Student: What chemical problem does this site pose for a binder?

Tutor: The target, a surface-adhesin protein E-like domain-containing protein from Nitrosomonadaceae, offers strands and loops where greasy side chains lie among charged and polar ones. Our nanobody has to cover the former while giving the latter partners. All structures and outcomes here are computed, and none is measured in an assay.

Student: Here is the target: MYRIILMALLTGISSHSMAELVEIGSDKSITIYADPATIQRIGSKVIMSEMGDFKSTNATGGKSFLSMRKQQEYECKDKQMRTLRINLYSGNMGRGELVHTDHQSRNWEPVSPGSYGDFLWRTACKKP

And here is the starting nanobody: EVQLVESGGGLVQAGGSLRLSCVASGITFLSKYMAWYRQPPGNERDWVATILGSNTYYADSVKGRFTVSRDNAKNTLYLQMNSLEPEDTATYYCWDKLRGIWGQGTLVTVSS

The two are predicted to dock like this:
């Protein structure tokens, strides 16, 4: 009983972090997660945030960052995407201080096959 | 500190060619996921091309005319632009898609 509760708690802690975020893919530099809890559907378009968690420290404007949260918009009728906002955080998994925000207006781009964006689009648009 | 610096822009006649460079500093190597965007005067930044490991992708408006490439030994991303048209006039930006970092831009003006 105690070991099951402890495993459920440890799984719950890990699952709590990963259950709120769905791992899309990982490489030597970064792990990308979808955040399905942020999904907003507006007609054929879907807004969903993603988390990029870096495996080593990066710096911009004299400030270090270890993670990135992107707010993305997906067009489900025509396989397109665009970034609405990028936030960079000093800690992993969106922890620590917000060190940079990018609000640059961007037009639509096609989803690149085999990219993390392809898997994110499938998640947001509920496609196989 | 990661910095991206574009160069190679300038004034060129329609039908001409330019090669843009984007040199990355403050990192050992370029991100696997790099892109070119362009911002025509008074407009949003439009996607031009993506390089994703060994794979390349292009906006329909530039397919067959533009080629994105990289030289990892020089930490440099390139955009070869051929058969330039006046509608290619824009400030061209290099974007590290993995780190979410932009370069400062280089102006390309194509005259008719």

How do they meet?

Tutor: With each chain numbered sequentially, without an antibody scheme, the binder's framework residues Y37 and E44 to W47 lie along target Q104 to P110. Its CDR3 loop reaches target I30, F54, F65 and E109. Every swap is in the binder, and each mutant is built on and compared with the incumbent, the best design so far.

Student: What do K32→H, T50→Y, R99→L and I101→A do together?

Tutor: The mutant is predicted to bind much more weakly. No reliable pose emerges. Binder K32 and T50 only graze the target, but R99 rests on target F54 and hydrogen-bonds to N58, while binder I101 lies against target F65. Shortening those two plausibly hurts, though no swap is isolated.

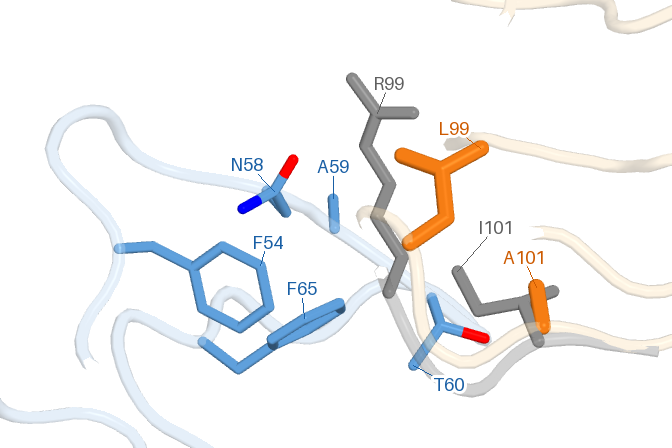
R99→L and I101→A, overlaid on the earlier pose near target F54, N58 and F65, with old side chains gray, new ones orange and target residues blue. In every panel, a dashed line is a polar contact in that particular model; a bond that most other predictions lack is treated as absent in the text.

Student: And L98→K alone?

Tutor: It comes out far behind in the prediction. Binder L98 sits against target I30, and the lysine version has no dependable pose. Trading a greasy contact for a charge may be costly in this setting.

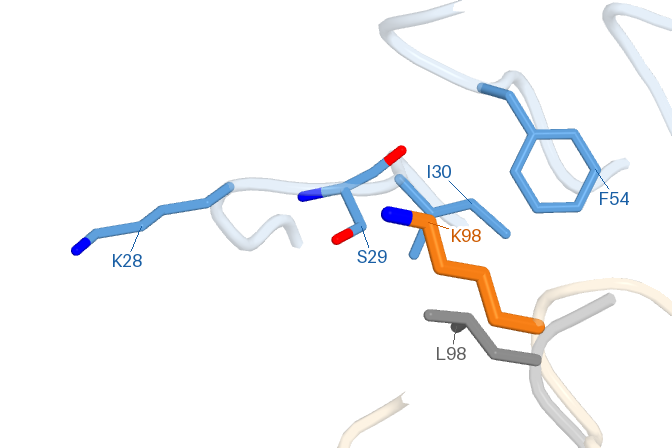
L98→K, overlaid on the earlier pose near target S29 and I30.

Student: How about R99→W?

Tutor: That is predicted to impair binding severely. The placement becomes uncertain. Tryptophan could cover target F54, but presumably cannot copy the way arginine also reaches target N58 with a flexible, polar tip.

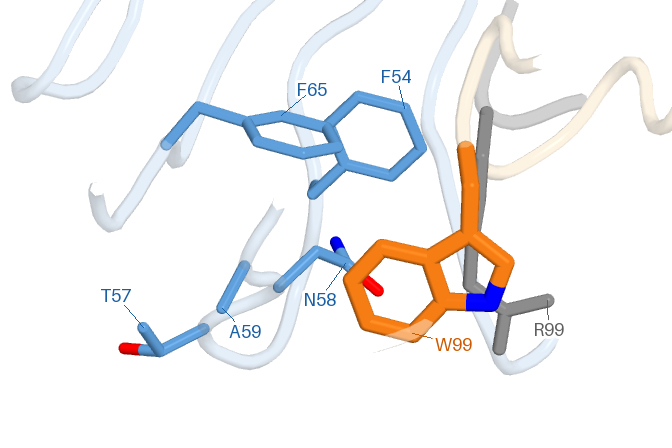
R99→W, overlaid on the earlier pose near target F54 and N58.

Student: What about F29→T, Y33→N, L98→K and G100→S?

Tutor: The modelled interface deteriorates, and the pose is unresolved. Binder Y33 and L98 had been covering target Y116 and I30, whereas F29 and G100 offered little contact. Lost packing is a possible cause.

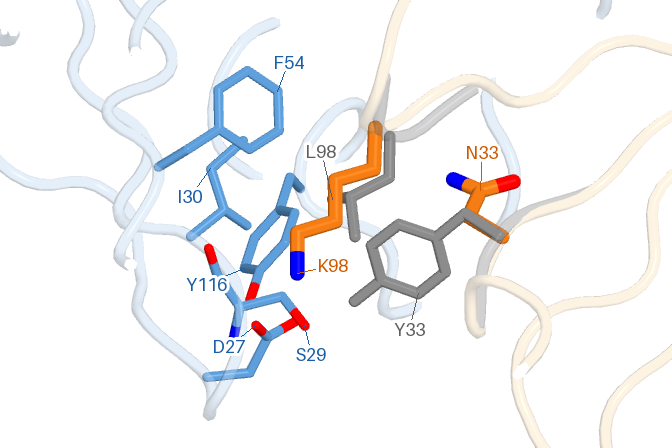
L98→K and Y33→N, overlaid on the earlier pose near target I30 and Y116.

Student: What happens with L52→N, in CDR2?

Tutor: The mutant is predicted to bind much more tightly and becomes the incumbent. Leucine presses on target S115, while asparagine only brushes S112, P113 and S115. Elsewhere, binder W95 gains packing on target R106, and binder W102 on target Q104. Perhaps removing a greasy group from this serine-rich loop lets the nanobody settle better.

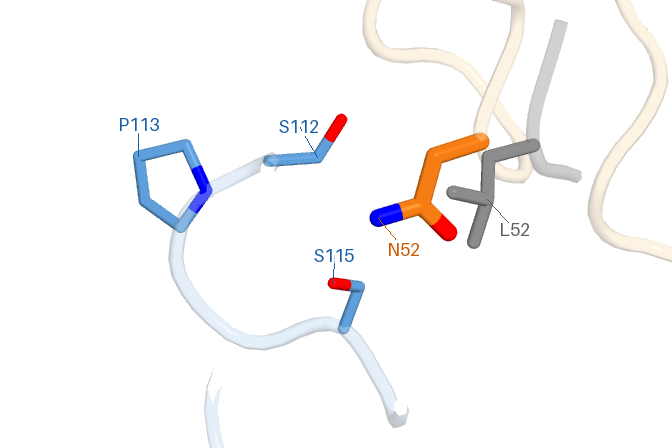
L52→N beside target S112, P113 and S115.

Student: And N52→A from there?

Tutor: The prediction is essentially unchanged, so N52 stays. Alanine just skims target S112. That suggests the earlier gain came from losing leucine more than from adding an amide.

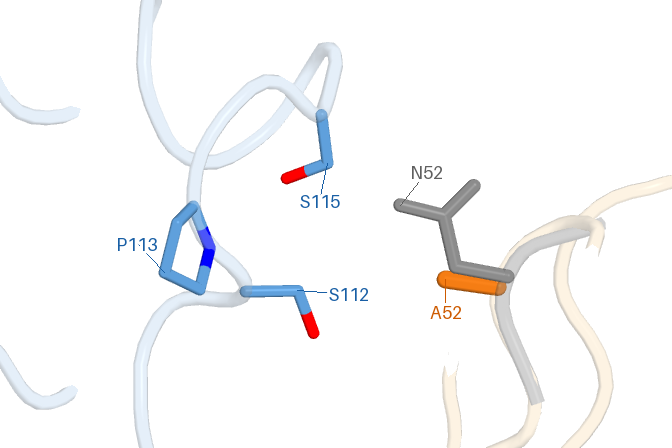
N52→A beside target S112, P113 and S115.

Student: How do F29→L, N52→D, L98→T and G100→D fare?

Tutor: The modelled interface deteriorates sharply. Binder D100 forms a salt bridge with target R106 but also sits near the like-charged target D102. Binder T98 keeps target I30 but loses Y116, which L98 reaches in the incumbent. Binder positions 29 and 44 lose their hold too. A new salt bridge apparently cannot offset all that.

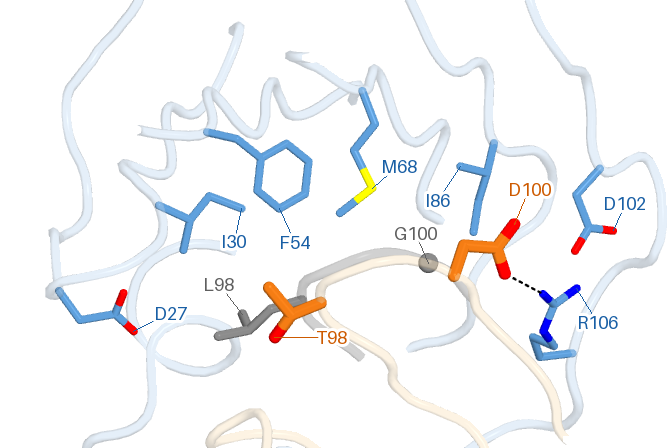
L98→T and G100→D near target I30, D102 and R106.

Student: Take Y33→H, Y57→E, K97→R and I101→S.

Tutor: Predicted binding is far weaker, with no trustworthy pose. These swaps disturb both binder tyrosines along target S112 to Y116, the K97 salt bridge to target E109, and I101's packing on target T60 and F65. Any could matter.

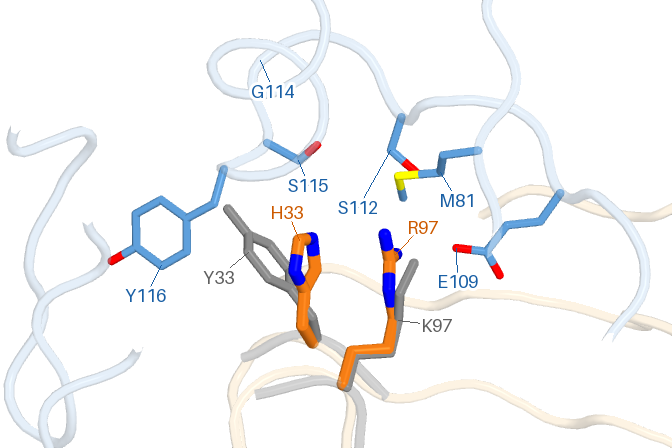
K97→R and Y33→H, overlaid on the earlier pose near target E109, S115 and Y116.

Student: And N52→Y, Y57→D, L98→R and R99→K?

Tutor: This mutant falls far behind in the prediction. It lacks a settled pose. Lysine keeps the charge of binder R99 but not its flat guanidinium group, which may suit target F54 and N58. The other swaps, including renewed bulk at binder 52, cloud that reading.

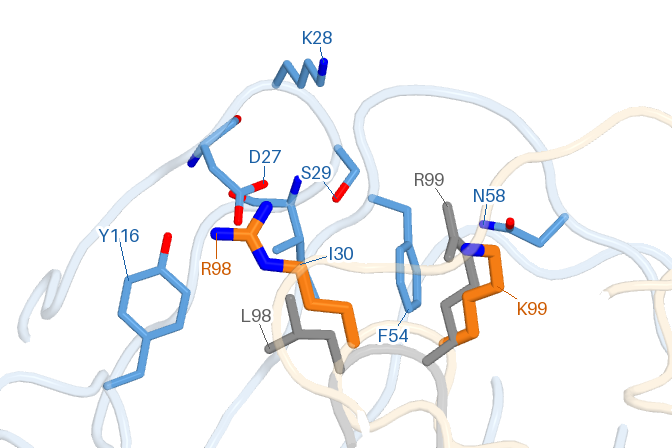
L98→R and R99→K, overlaid on the earlier pose near target I30, F54 and N58.

Student: What of F29→E, T50→R, W95→R and K97→Y?

Tutor: They are predicted to impair binding greatly. The new contacts are uncertain, but tyrosine cannot replace binder K97's salt bridge to target E109. Arginine at binder 95 might also repel target R106, where tryptophan had been packing.

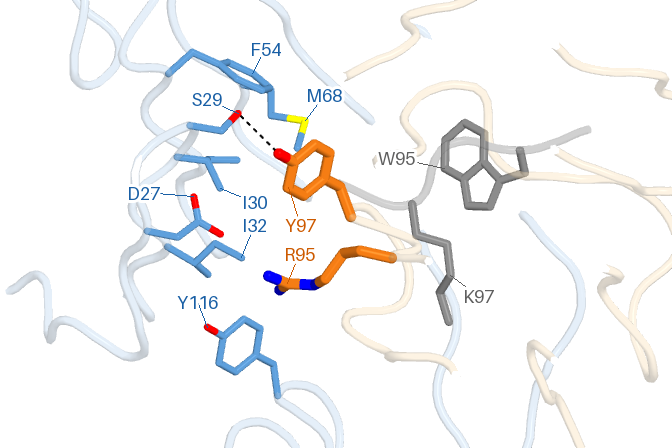
K97→Y and W95→R, with target D27, I30, F54 and M68.

Student: Suppose we take T50→S, Y57→D, L98→W and I101→V.

Tutor: The prediction is again for much weaker binding, without a credible pose. Binder 98 and 101 stay hydrophobic but change size, and binder 57 loses the ring lying on target S112 and P113. Shape may count as much as greasiness.

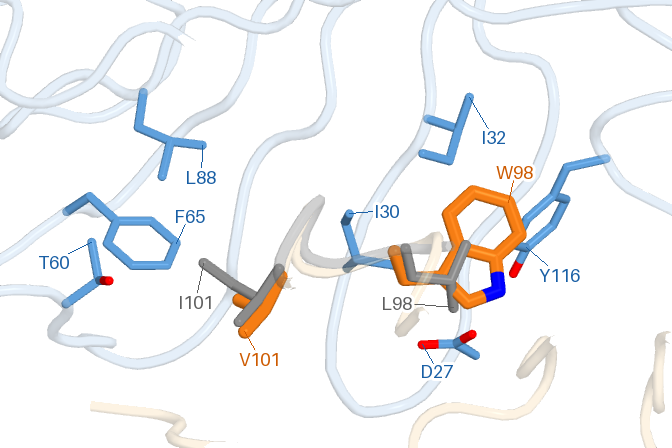
L98→W and I101→V, overlaid on the earlier pose near target I30, F65 and Y116.

Student: What does R99→Y do by itself?

Tutor: It trails the incumbent by a wide margin in the prediction. Its placement is unreliable. As with tryptophan, a rigid ring seems a poor substitute for arginine against target F54 and N58, even with a hydrogen-bonding group attached.

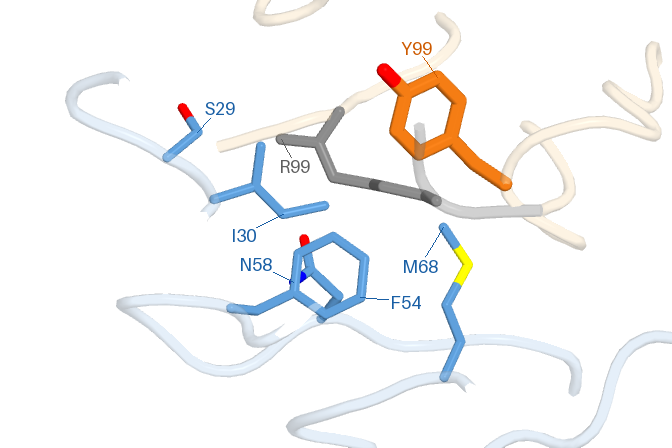
R99→Y near target F54 and N58.

Student: And Y57→P, L98→F, G100→K and I101→L?

Tutor: The modelled interface deteriorates badly, leaving no clear pose. Proline restricts the CDR2 backbone, and lysine adds charge and bulk where binder G100 lies near target M68 and I86. The individual effects cannot be separated.

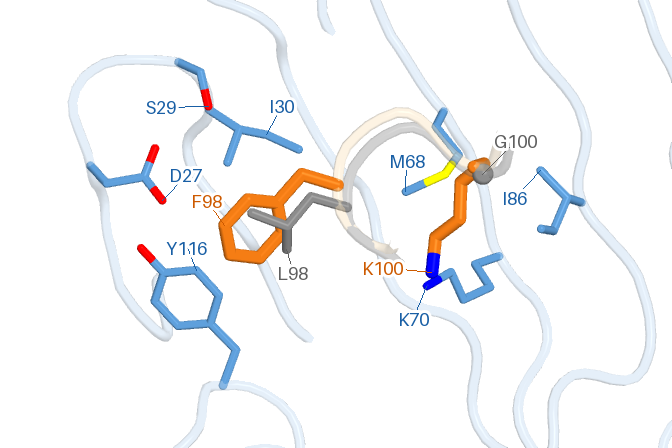
L98→F and G100→K, overlaid on the earlier pose near target I30, M68 and I86.

Student: How about F29→Y, Y33→D, R99→F and I101→L?

Tutor: This mutant is predicted to bind more weakly. Binder F99 packs against target F54, N58 and F65 but gives up the hydrogen bond to N58. Binder L101 keeps target T60 and shifts from F65 to H100, while binder D33 loses steady contact. The added packing seemingly fails to repay the losses.

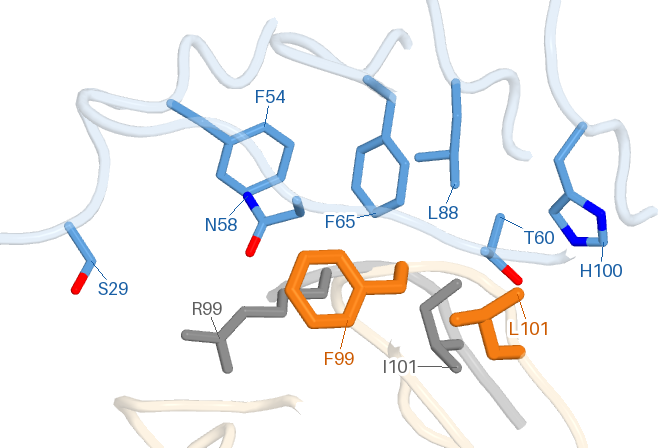
R99→F and I101→L near target F54, N58, F65 and H100.

Student: What about Y57→H alone?

Tutor: It comes out roughly level in the prediction, so Y57 stays. Histidine gives up packing on target P113 but hydrogen-bonds to S112, and binder T50 gains a hydrogen bond to target E109. It looks like an even trade.

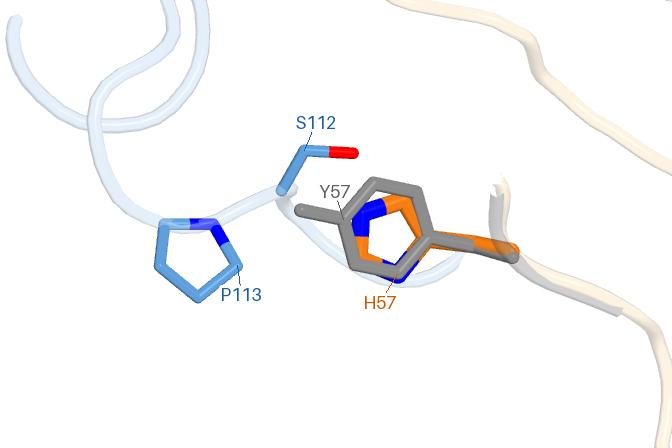
Y57→H beside target S112 and P113.

Student: And I101→V alone?

Tutor: Predicted binding is much weaker. Isoleucine fits against target T60 and F65, whereas valine, one carbon shorter, hardly reaches F65. Close filling of this spot appears important, and may partly explain the earlier mutant containing valine here.

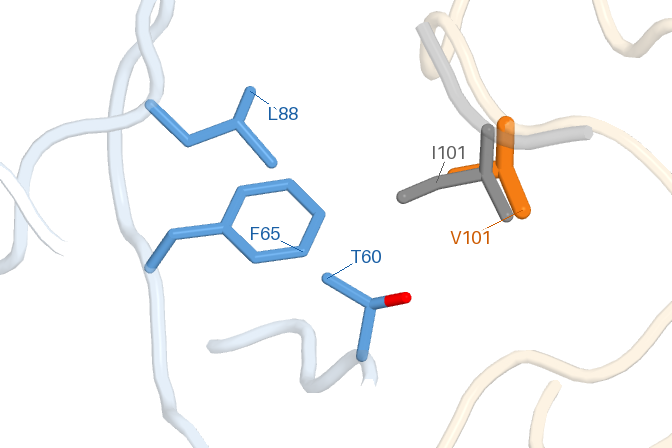
I101→V near target T60, F65 and L88.

Student: What does L98→P do?

Tutor: It is predicted to impair binding heavily. Leucine's packing on target I30 and Y116 gives way to glancing contact with I30, F54 and M68. Proline probably lacks the reach, and may distort CDR3.

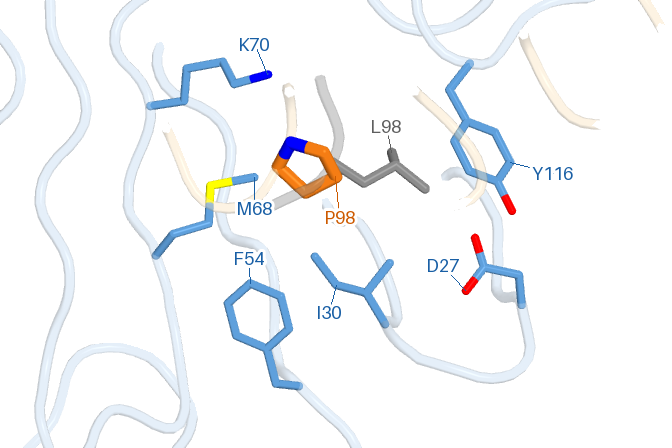
L98→P near target I30, F54, M68 and Y116.

Student: And F29→S, K32→H, Y33→E and L98→K?

Tutor: The modelled interface improves, making this the incumbent. Binder K98 still packs on target I30, and adds a salt bridge to target D27 and a hydrogen bond to target S29. Binder E33 leaves target S115 and Y116 to hydrogen-bond with S112, despite the nearby negative charge of target E109. Binder S29 and H32 make no lasting contact.

L98→K alone fell far behind in the starting design, so its effect likely depends on N52 or the accompanying swaps. No single swap can take the credit.

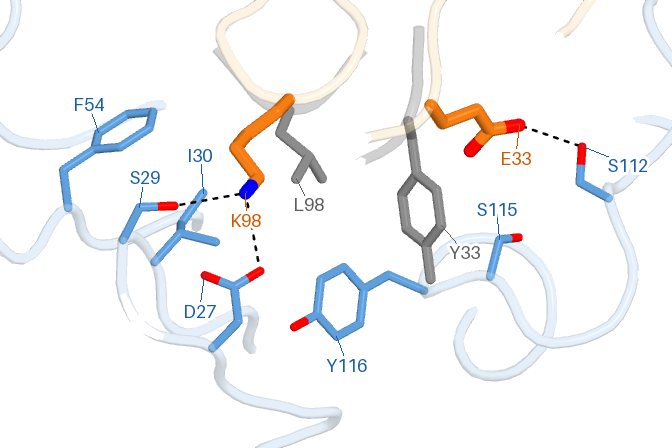
L98→K and Y33→E near target D27, S29, I30 and S112.

Student: Which design is best overall?

Tutor: That one, carrying F29→S, K32→H, Y33→E, L52→N and L98→K. It has a confidently modelled interface and is predicted to bind much more tightly than the start.

Its sequence is: EVQLVESGGGLVQAGGSLRLSCVASGITSLSHEMAWYRQPPGNERDWVATINGSNTYYADSVKGRFTVSRDNAKNTLYLQMNSLEPEDTATYYCWDKKRGIWGQGTLVTVSS

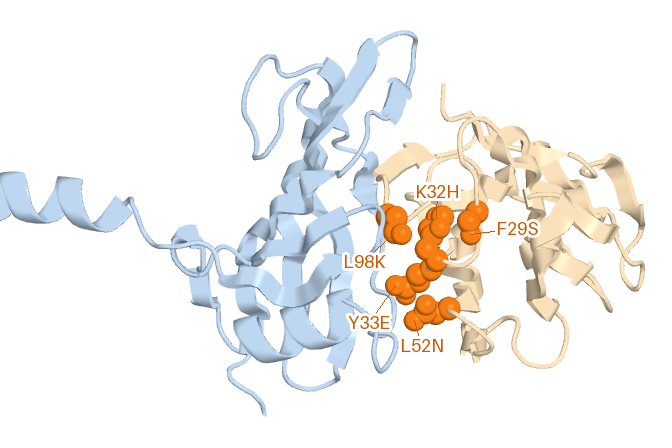
The whole final complex, with the target pale blue, the binder pale orange and side chains that differ from the start as orange spheres.

Student: So what does this target want from a binder?

Tutor: The predictions favor arginine at binder 99 for target F54 and N58, and isoleucine at binder 101 for target F65. They favor keeping binder K97 opposite target E109 and W95 on target I86, though neither is tested alone. Binder 98 seems to need a side chain that reaches target I30: leucine, or lysine in the final design's setting, where it also meets target D27.

Binder 52 does better as asparagine or alanine than as leucine, and 57 accepts tyrosine or histidine. The unvaried framework supplies much of the remaining contact: binder E1 and V2 at target A59 to G62, and binder Y37, E44 to W47 and W102 along target D102 to P110.

The predictions argue against aromatic rings at binder 99, shortening 101, proline at 98 and, less certainly, an acid at 100 beside target D102.